# Side-chain changes in a minibinder for a Streptomyces DUF6406 protein

The target is a DUF6406 domain-containing protein from an unclassified Streptomyces, and the sequence used may be one domain of it. The binding site spans several strands and their neighboring loops. The binder has 89 residues and meets this surface with two helices.

Target sequence: MTSEVRMRTGVPAAFGDIDFILAHVQVREGHAPLASFTVVADEEQDYDLVPGDTFLVRGETWVFDRVQDVPDRGRYVVLKHVE

Starting binder sequence: SALQEYIRRVKRAIRVYKRYLKQRKKESKLILKLIKSKKLPKELKKELKEYVKEKNGDIKYLKKSLAALKALARALGEEVDDDEDEEEQ

The predicted pose of the binder on its target:
């Protein structure tokens, strides 16, 4: 079972009491997109990850799933809570 | 309340964005100093200059996002730091 969080720059996203703050997505030709974001849970942790990378929040696994372009809304980073 | 939680999230985002902005400015400044103070191969110097240009673009975007977040906080009735600072030079 997975849950998704979608975030874009300038708009804080939340999953329960966990905050996700997207600072930047770097898109370069020939490279995977690199997302720079901060997770605020028990402490504040910065990440620079590409799709497929995993990270831990309170001992639970999350994955940077994909970058999603939504017409007229912009570019989102999609994170998935694996458990 | 839900509104108070939203305000808190906006203020937290402002703080985080200020930190990213400060970090990007320091990084750009350091690389420019390196370019000027070292004998570097011409191609490496060119690559470093392109990297700095990219980072300055990030800084511009972060400034716009930060200004938008500050405006949102003010619209919600919150006091936001207004100083004419150079964005924490």
């Amino acid at each position: 079972m997975t849950s998704e969080v979608r975030m874009r720059t300038g708009v804080p996203a939340a999953f329960g009491d966990i905050d996700f703050i997207l600072a930047h997505v770097q898109v370069r030709e020939g490279h995977a997109p690199l997302a720079s974001f901060t997770v605020v849970a028990d402490e504040e942790q910065d990440y620079d990850l590409v799709p497929g990378d995993t990270f831990l929040v309170r001992g639970e696994t999350w994955v940077f799933d994909r970058v999603q372009d939504v017409p007229d809304r912009g570019r989102y980073v999609v994170l998935k809570h694996v458990e | 309340s839900a509104l108070q939680e939203y305000i808190r999230r906006v203020k937290r985002a402002i703080r985080v964005y200020k930190r990213y902005l400060k970090q990007r400015k320091k990084e750009s400044k350091l690389i420019l100093k390196l370019i000027k103070s070292k004998k570097l191969p011409k191609e490496l110097k060119k690559e470093l200059k392109e990297y700095v240009k990219e980072k300055n673009g990030d800084i511009k975007y972060l400034k716009k996002s930060l200004a938008a977040l500050k405006a949102l906080a003010r619209a919600l009735g919150e006091e936001v730091d207004d100083d004419e600072d150079e964005e924490e030079q």

All structures and effects on binding reported here come from computation, not experiment.

At the start, the binder's first helix lays Val16, Tyr17 and Tyr20 over the target's Ile21, Ala23 and Thr38, while flanking arginines pair with the target's Asp19, Glu44 and Asp46. The second helix reaches the target's Thr9, His24 and Gln26. Every change is made in the binder, on the best design so far.

## The central patch and its acidic rim

Design 1 has glutamate in place of Gln23, lysine in place of Asn56 and glutamine in place of Leu62. Gln23 and Asn56 make no lasting target contact, and Leu62 grazes the target's Ala23. Carrying these changes, the binder is predicted to attach less firmly, and they are dropped. No reliable pose emerges. A polar glutamine may suit the surface near the target's Ala23 poorly, but the changes cannot be separated.

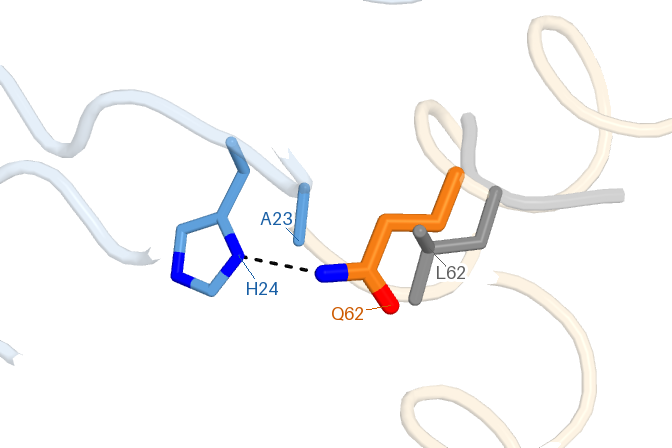
Glutamine in place of binder Leu62 near target Ala23 and His24, with the old side chain gray, the new one orange and target residues blue. Only one of the repeated predictions is pictured each time, with dashes for its possible hydrogen bonds; the discussion ignores those that don't recur across predictions.

Design 2 has valine in place of Arg9, leucine in place of Val10 and threonine in place of Asp58. Arg9 lies against the target's Ala14 and forms a salt bridge with its Asp19, Val10 has no stable partner, and Asp58 hydrogen-bonds to the target's His24. This variant is predicted to bind on par with the best design so far, and is not kept. Val9 rests on the target's Pro12, and Thr58 touches the target's His24 without a hydrogen bond. New packing, including some by the binder's Tyr17 and Tyr20, may offset the lost polar contacts.

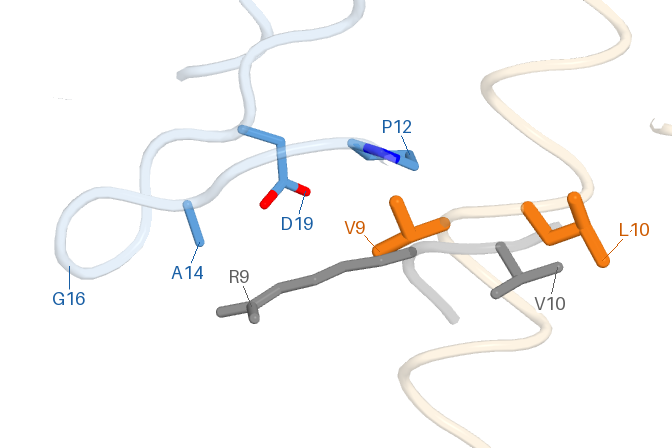
Valine and leucine in place of binder Arg9 and Val10, with target Pro12, Ala14, Gly16 and Asp19.

Design 3 has lysine in place of Arg15 and glycine in place of Tyr17. Arg15 pairs with the target's Glu44, while Tyr17 covers the target's Ile21 and hydrogen-bonds to the backbone of its Gly10 and Leu22. As for these changes, the binder ends up with worse predicted binding, and both are discarded. Its placement is uncertain. Glycine is the likelier cause, since it removes both ring and hydroxyl and favors helices poorly, whereas lysine keeps the charge.

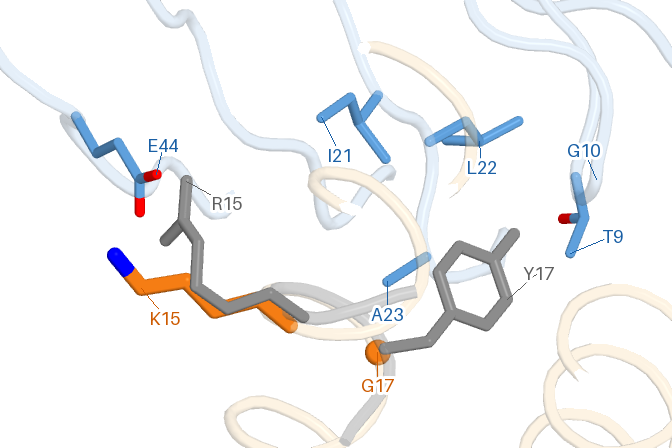
Glycine and lysine in place of binder Tyr17 and Arg15, with target Gly10, Ile21, Leu22 and Glu44 among the residues drawn.

Design 4 has histidine in place of Arg9 and tyrosine in place of Arg12. Both arginines pair with the target's Asp19, and Arg12 also leans on its Val40. If changed this way, the binder is predicted to bind far less strongly, so neither change is retained. No dependable pose is found. Histidine is mostly neutral and tyrosine uncharged, so the target's Asp19 probably loses all its positive partners, whereas design 2 leaves it Arg12.

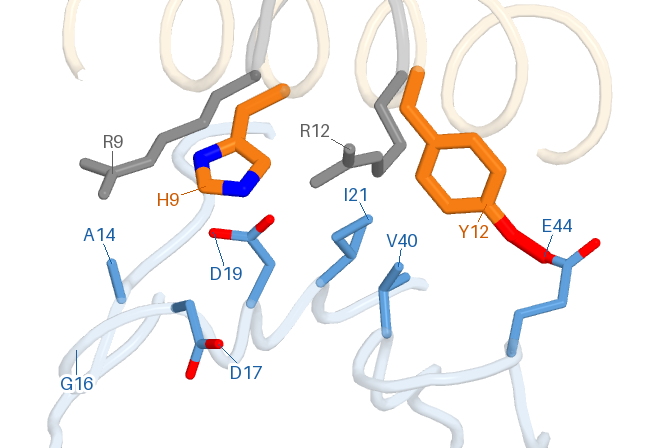
Tyrosine and histidine in place of binder Arg12 and Arg9, near target Ala14, Asp19 and Val40.

## The polar strand and the neighboring first-helix contacts

Design 5 has glutamine in place of Glu50 and asparagine in place of Asp58. Glu50 has no persistent contact, and Asp58 packs and hydrogen-bonds against the target's His24. With these changes, the binder is expected to bind far more tightly, and this becomes the best design so far. Asn58 stays against that histidine and hydrogen-bonds to the target's Gln26, while Gln50 has no steady partner. The binder's Arg24 gains a hydrogen bond to the target's His24, and its Tyr17 packs more broadly. An amide can both donate and accept hydrogen bonds, which may suit this strand, although removing negative charge near an acidic target could also help.

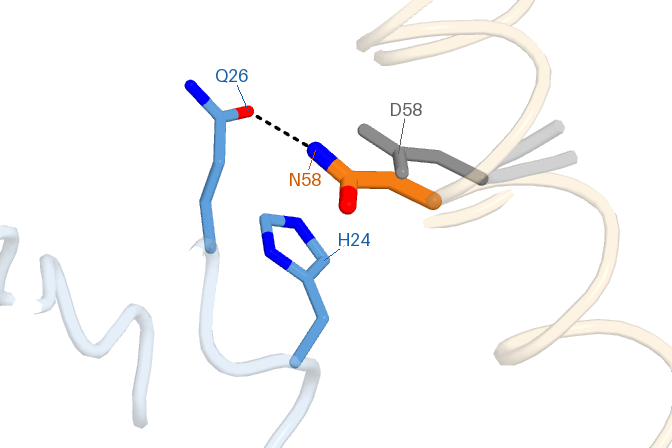
Asparagine in place of binder Asp58, with target His24 and Gln26.

Design 6 has glutamine in place of Arg15 and glutamate in place of Arg19. Both arginines pair with the target's Glu44, and Arg19 also with its Asp46. Carrying these changes, the binder is predicted to attach much less firmly, and they are rejected. The complex cannot be modelled with confidence. Attraction to this acidic pair probably gives way to repulsion.

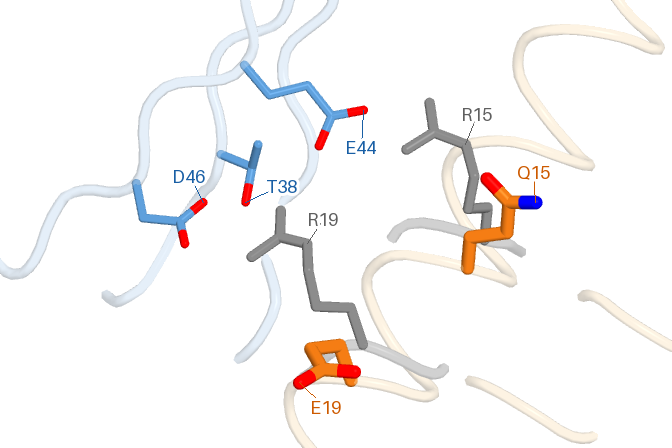
Glutamate and glutamine in place of binder Arg19 and Arg15, with target Thr38, Glu44 and Asp46.

Design 7 has glutamine in place of Tyr20 and threonine in place of Asn58. Tyr20 sits on the target's Ala23 and hydrogen-bonds to its Thr38 and Phe37 backbone, while Asn58 engages the target's His24 and Gln26. This variant is predicted to show far weaker binding than the best design so far, and is set aside. Gln20 trades the tyrosine's contacts for a hydrogen bond to the target's Asp46, and Thr58 keeps only the packing against the histidine. Losses on both helices probably contribute.

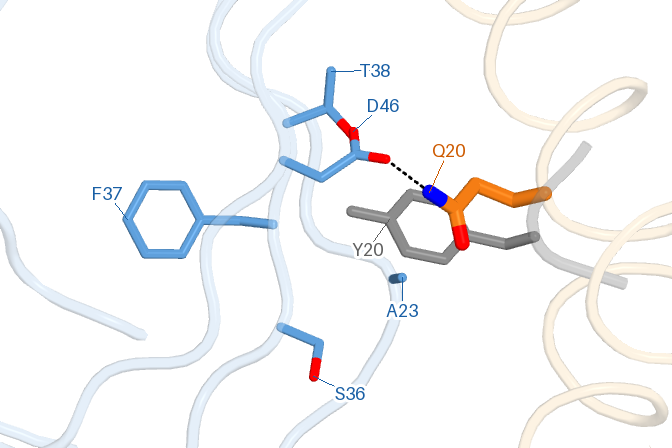
Glutamine in place of binder Tyr20, with target Ala23, Ser36, Phe37, Thr38 and Asp46.

Design 8 has tyrosine in place of Arg12, isoleucine in place of Val16 and leucine in place of Arg24. On the target, Arg12 contacts Asp19 and Val40, Val16 contacts Ile21 and Thr38, and Arg24 hydrogen-bonds to His24. As for these changes, predicted binding ends up about as good as before, and they are not adopted. Tyr12 still covers the target's Val40, Ile16 additionally reaches its Glu44, and Leu24 rests on its His24. Packing may compensate for the lost polar bonds. Unlike design 4, this one keeps the binder's Arg9, suggesting that one arginine beside the target's Asp19 can suffice.

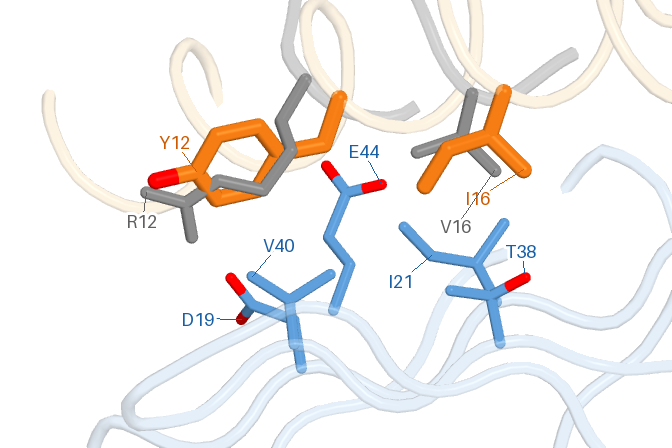
Isoleucine and tyrosine in place of binder Val16 and Arg12, with target Asp19, Ile21, Thr38, Val40 and Glu44.

Design 9 has aspartate in place of Asn58 and alanine in place of Ser65. Asn58 links the target's His24 and Gln26, and Ser65 skims its Thr9 and Gly10. If changed this way, the binder is predicted to bind far less strongly, and Asn58 and Ser65 stay. Asp58 hydrogen-bonds to the histidine but misses the target's Gln26, and Ala65 settles on the target's Thr9. Since the binder's Gln50 is still present, this points to Asn58 as the useful change in design 5, though Ala65 clouds the comparison.

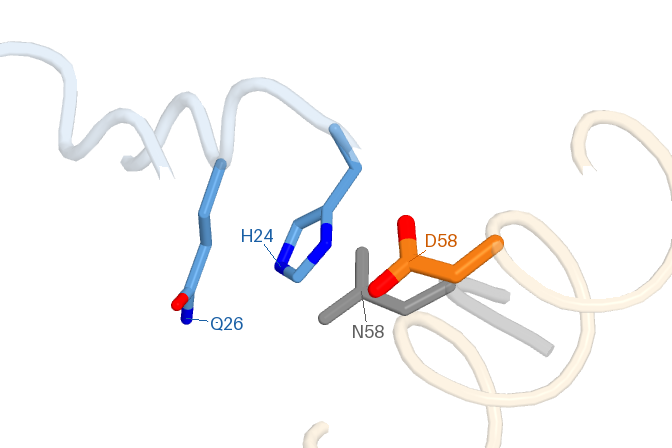
Aspartate in place of binder Asn58, with target His24 and Gln26.

## The surface around target Gly10, Ile21 and Ala23

Design 10 has lysine in place of Arg12 and tryptophan in place of Tyr17. Arg12 meets the target's Asp19 and Val40, and Tyr17 fits against its Gly10 and Ile21 through Ala23, with hydrogen bonds to the backbone. With these changes, the binder is expected to bind far less tightly, and both are abandoned. No trustworthy pose results. Because design 8 tolerates losing Arg12, suspicion falls on tryptophan, which is bulkier than tyrosine and lacks its hydroxyl.

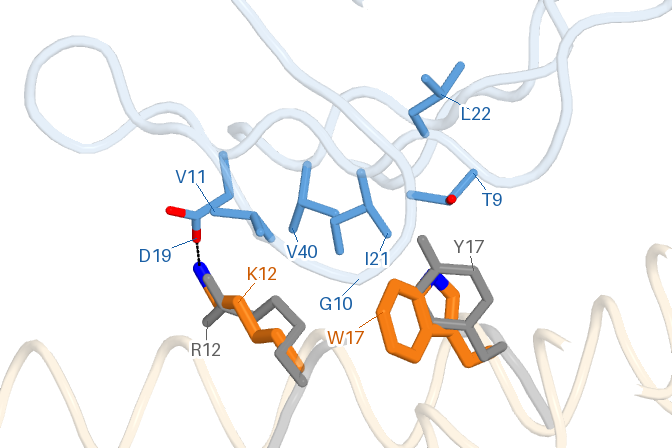
Tryptophan and lysine in place of binder Tyr17 and Arg12, near target Gly10, Asp19, Ile21, Leu22 and Val40.

Design 11 has phenylalanine in place of Leu62, alanine in place of Ser65 and valine in place of Leu69. Leu62 now lies against the target's Ala23 and His24, Ser65 brushes its Thr9 and Gly10, and Leu69 covers that glycine. Carrying these changes, the binder is predicted to attach much less firmly, and none is kept. Phe62 and Ala65 keep their predecessors' partners, but Val69 hardly reaches the glycine. The binder's Tyr17 loses some packing, and its Tyr20 loses the hydrogen bond to the target's backbone. Reshaping the second helix may unsettle the tyrosines on the first.

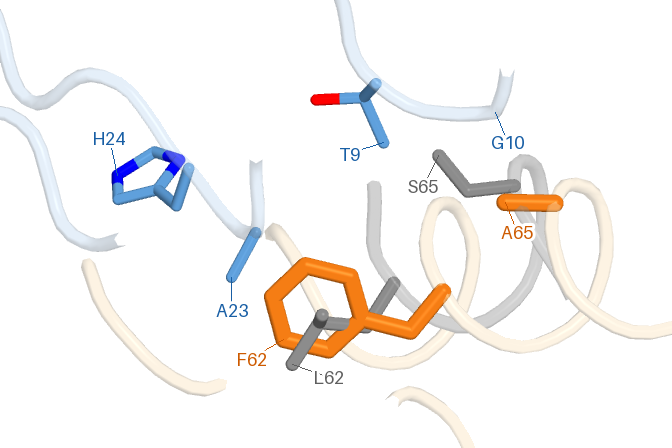
Phenylalanine and alanine in place of binder Leu62 and Ser65, with target Thr9, Gly10, Ala23 and His24.

Design 12 has isoleucine in place of Ala13 and methionine in place of Leu62. Ala13 touches the target's Pro12, and Leu62 its Ala23 and His24. This variant is expected to bind far more weakly than the best design so far, and is dropped. The pose shifts, with Ile13 meeting the target's Asp19 and Ile21, and Met62 its Thr9 and Ala23. The binder's Arg12 loses its salt bridge, and its Tyr17 the hydrogen bond to the target's Gly10. A larger side chain at position 13 may push the helix out of register, though methionine could share the blame.

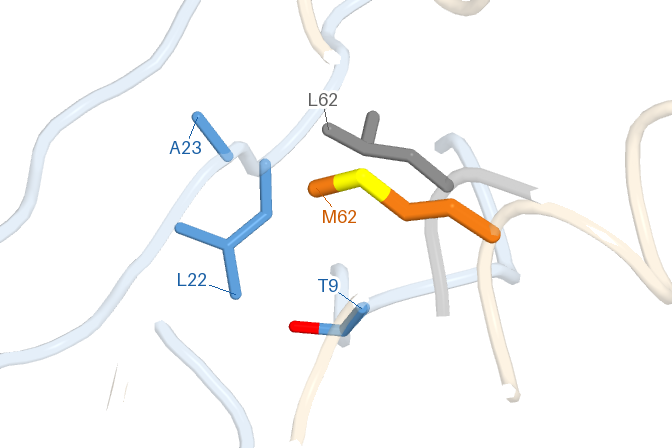
Methionine in place of binder Leu62 near target Thr9, Leu22 and Ala23, with the old binder laid onto the new pose.

Design 13 has glutamate in place of Tyr17, arginine in place of Tyr20 and lysine in place of Glu27. Both tyrosines pack around the target's Ala23 and hydrogen-bond to nearby target backbone, while Glu27 has no regular contact. As for these changes, the binder ends up with far worse predicted binding, and they are discarded. Arg20 preserves the contacts of Tyr20 and adds salt bridges to the target's Asp46 and Asp48, and Lys27 stays free. Glu17 retains only the target's Ile21. Putting a charge on this nonpolar patch and losing the backbone bonds probably outweighs anything the arginine offers.

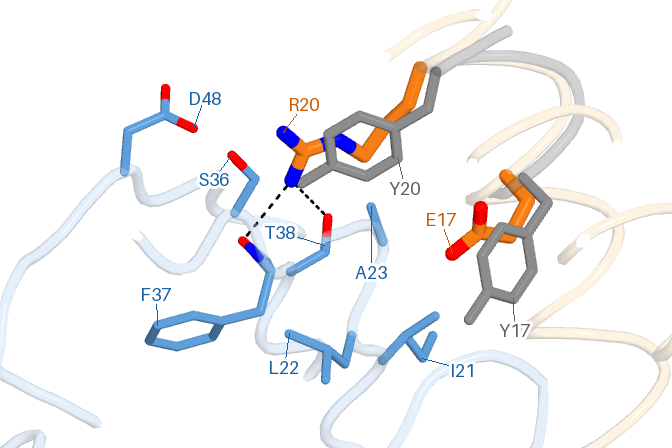
Arginine and glutamate in place of binder Tyr20 and Tyr17, near target Ile21, Ala23, Phe37, Thr38 and Asp48.

## The Arg28 loop of the target and the periphery

Design 14 has phenylalanine in place of Tyr51, aspartate in place of Glu54 and glycine in place of Tyr61. Neither tyrosine holds a steady contact at this stage, while Glu54 hydrogen-bonds to the target's Gln26 and pairs with its Arg28. If changed this way, the binder is predicted to bind more strongly, and it becomes the best design so far. Asp54 keeps both polar interactions, Phe51 and Gly61 make no lasting contact, and the binder's Gln50 now rests on the target's Arg28. The shorter acid may allow a closer fit, but the contacts do not clearly explain the gain.

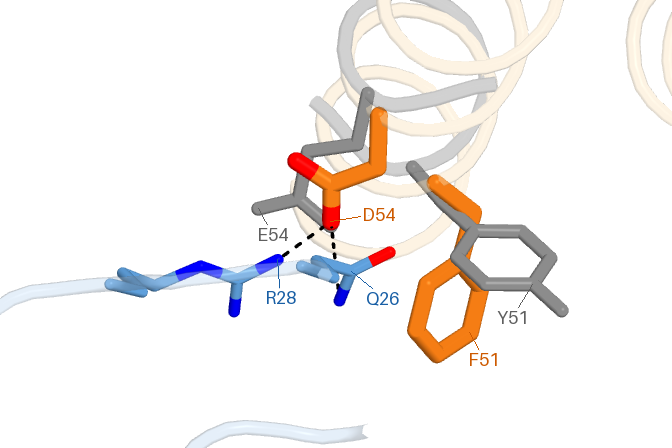
Aspartate and phenylalanine in place of binder Glu54 and Tyr51, with target Gln26 and Arg28.

Design 15 has arginine in place of Lys22 and leucine in place of Lys55. Neither lysine engages the target steadily. With these changes, the binder is expected to bind about as tightly, and they are not carried forward. The new residues also lack stable partners, which probably explains the similar result, although the binder's Asp54 loses its hydrogen bond to the target's Gln26.

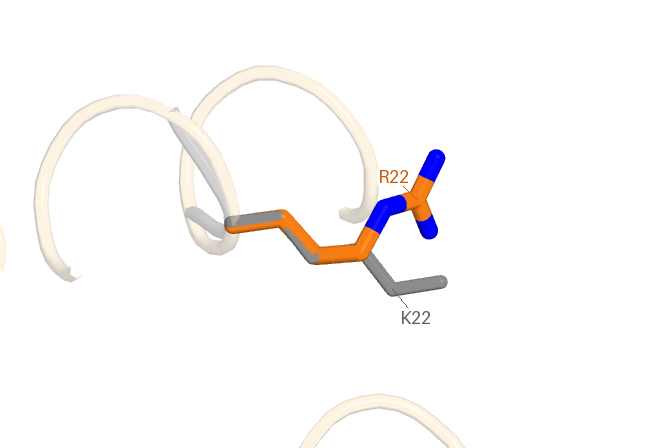
Arginine in place of binder Lys22, with no target residue close enough to be drawn.

Design 16 has glutamate in place of Gln23, methionine in place of Leu34 and glycine in place of Glu84. Gln23 only grazes the target's Asp46, and the others have no stable contact. Carrying these changes, the binder is predicted to attach with about equal firmness, and the best design so far stands. Met34 and Gly84 remain unengaged. Glu23 brings a like charge near the target's Asp46, perhaps tolerated because it sits at the edge. This hints that the other changes account for the result of design 1.

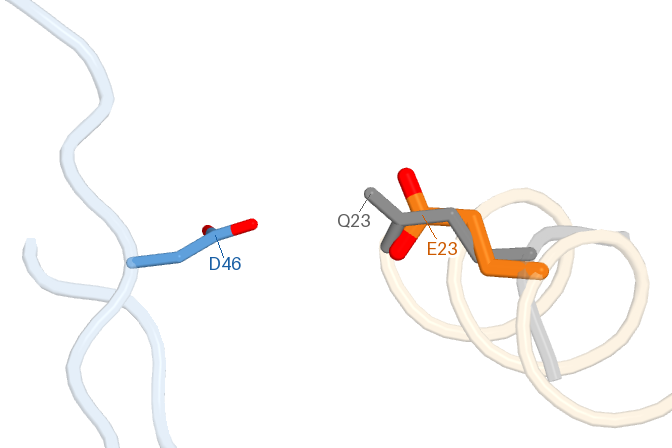
Glutamate in place of binder Gln23, with target Asp46.

Design 17 has histidine in place of Arg24, tryptophan in place of Gln50 and methionine in place of Leu62. Arg24 hydrogen-bonds to the target's His24, Gln50 touches its Arg28, and Leu62 lies on its Ala23 and His24. This variant is predicted to show weaker binding than the best design so far, and is not kept. The new histidine finds no partner, Met62 only skims the target's Ala23, and Trp50 covers its Gln26 and Arg28. The binder's Glu47 takes over the salt bridge from Asp54, and its Asn58 loses the bond to the target's Gln26. The large ring may disturb this network, and looser packing at position 62 may add to the cost.

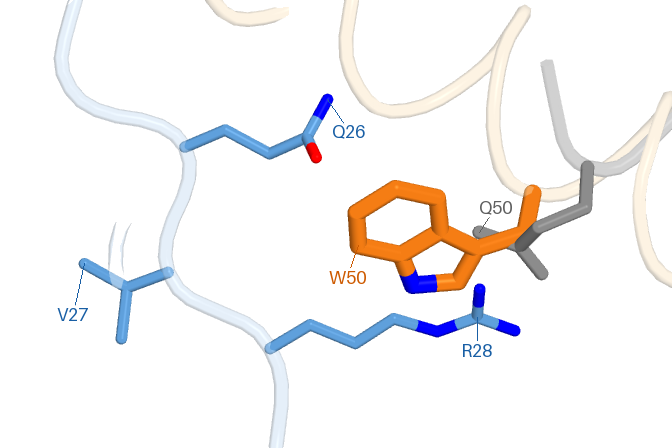
Tryptophan in place of binder Gln50, with target Gln26, Val27 and Arg28.

## What the predictions favor

Design 14 is the best overall, with far stronger predicted binding than the start and a confidently modelled interface. It differs from the starting binder by Gln50, Phe51, Asp54, Asn58 and Gly61.

Final binder sequence: SALQEYIRRVKRAIRVYKRYLKQRKKESKLILKLIKSKKLPKELKKELKQFVKDKNGNIKGLKKSLAALKALARALGEEVDDDEDEEEQ

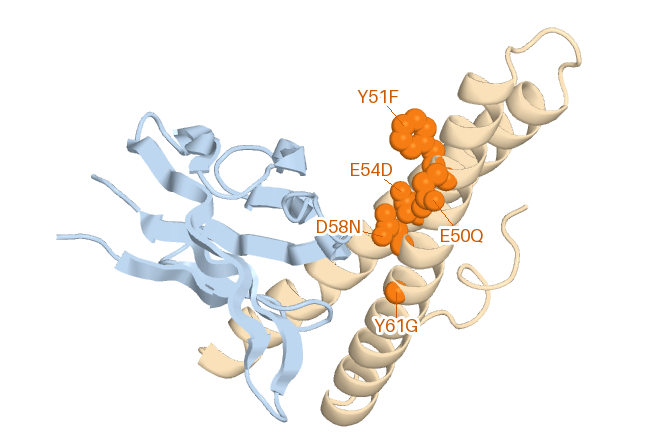
The whole final complex, with the target pale blue, the binder pale orange and the side chains that differ from the start as orange spheres.

On the first helix, the predictions favor tyrosine at position 17, where it covers the target's Ile21 and hydrogen-bonds to exposed backbone. Tyr20 similarly serves the target's Ala23, Phe37 and Thr38. Beside them, position 16 accepts valine or isoleucine, and position 13 appears best kept small. The target's acidic rim calls for positive partners: arginines at binder positions 15 and 19 for Glu44 and Asp46, and an arginine at 9 or 12, or both, for Asp19.

On the second helix, the predictions favor asparagine at 58 to link the target's His24 and Gln26, an acid at 54 facing its Arg28, and leucines at 62 and 69 against its Ala23 and Gly10. Binder positions 22, 23, 34, 55 and 84 appear tolerant.

Because the changes come in groups, these preferences remain inferences. The predictions argue against replacing the binder's Tyr17 or Leu62, returning an acid to position 58, adding bulk at 13 or 50, and stripping the positive charge that faces either acidic patch of the target.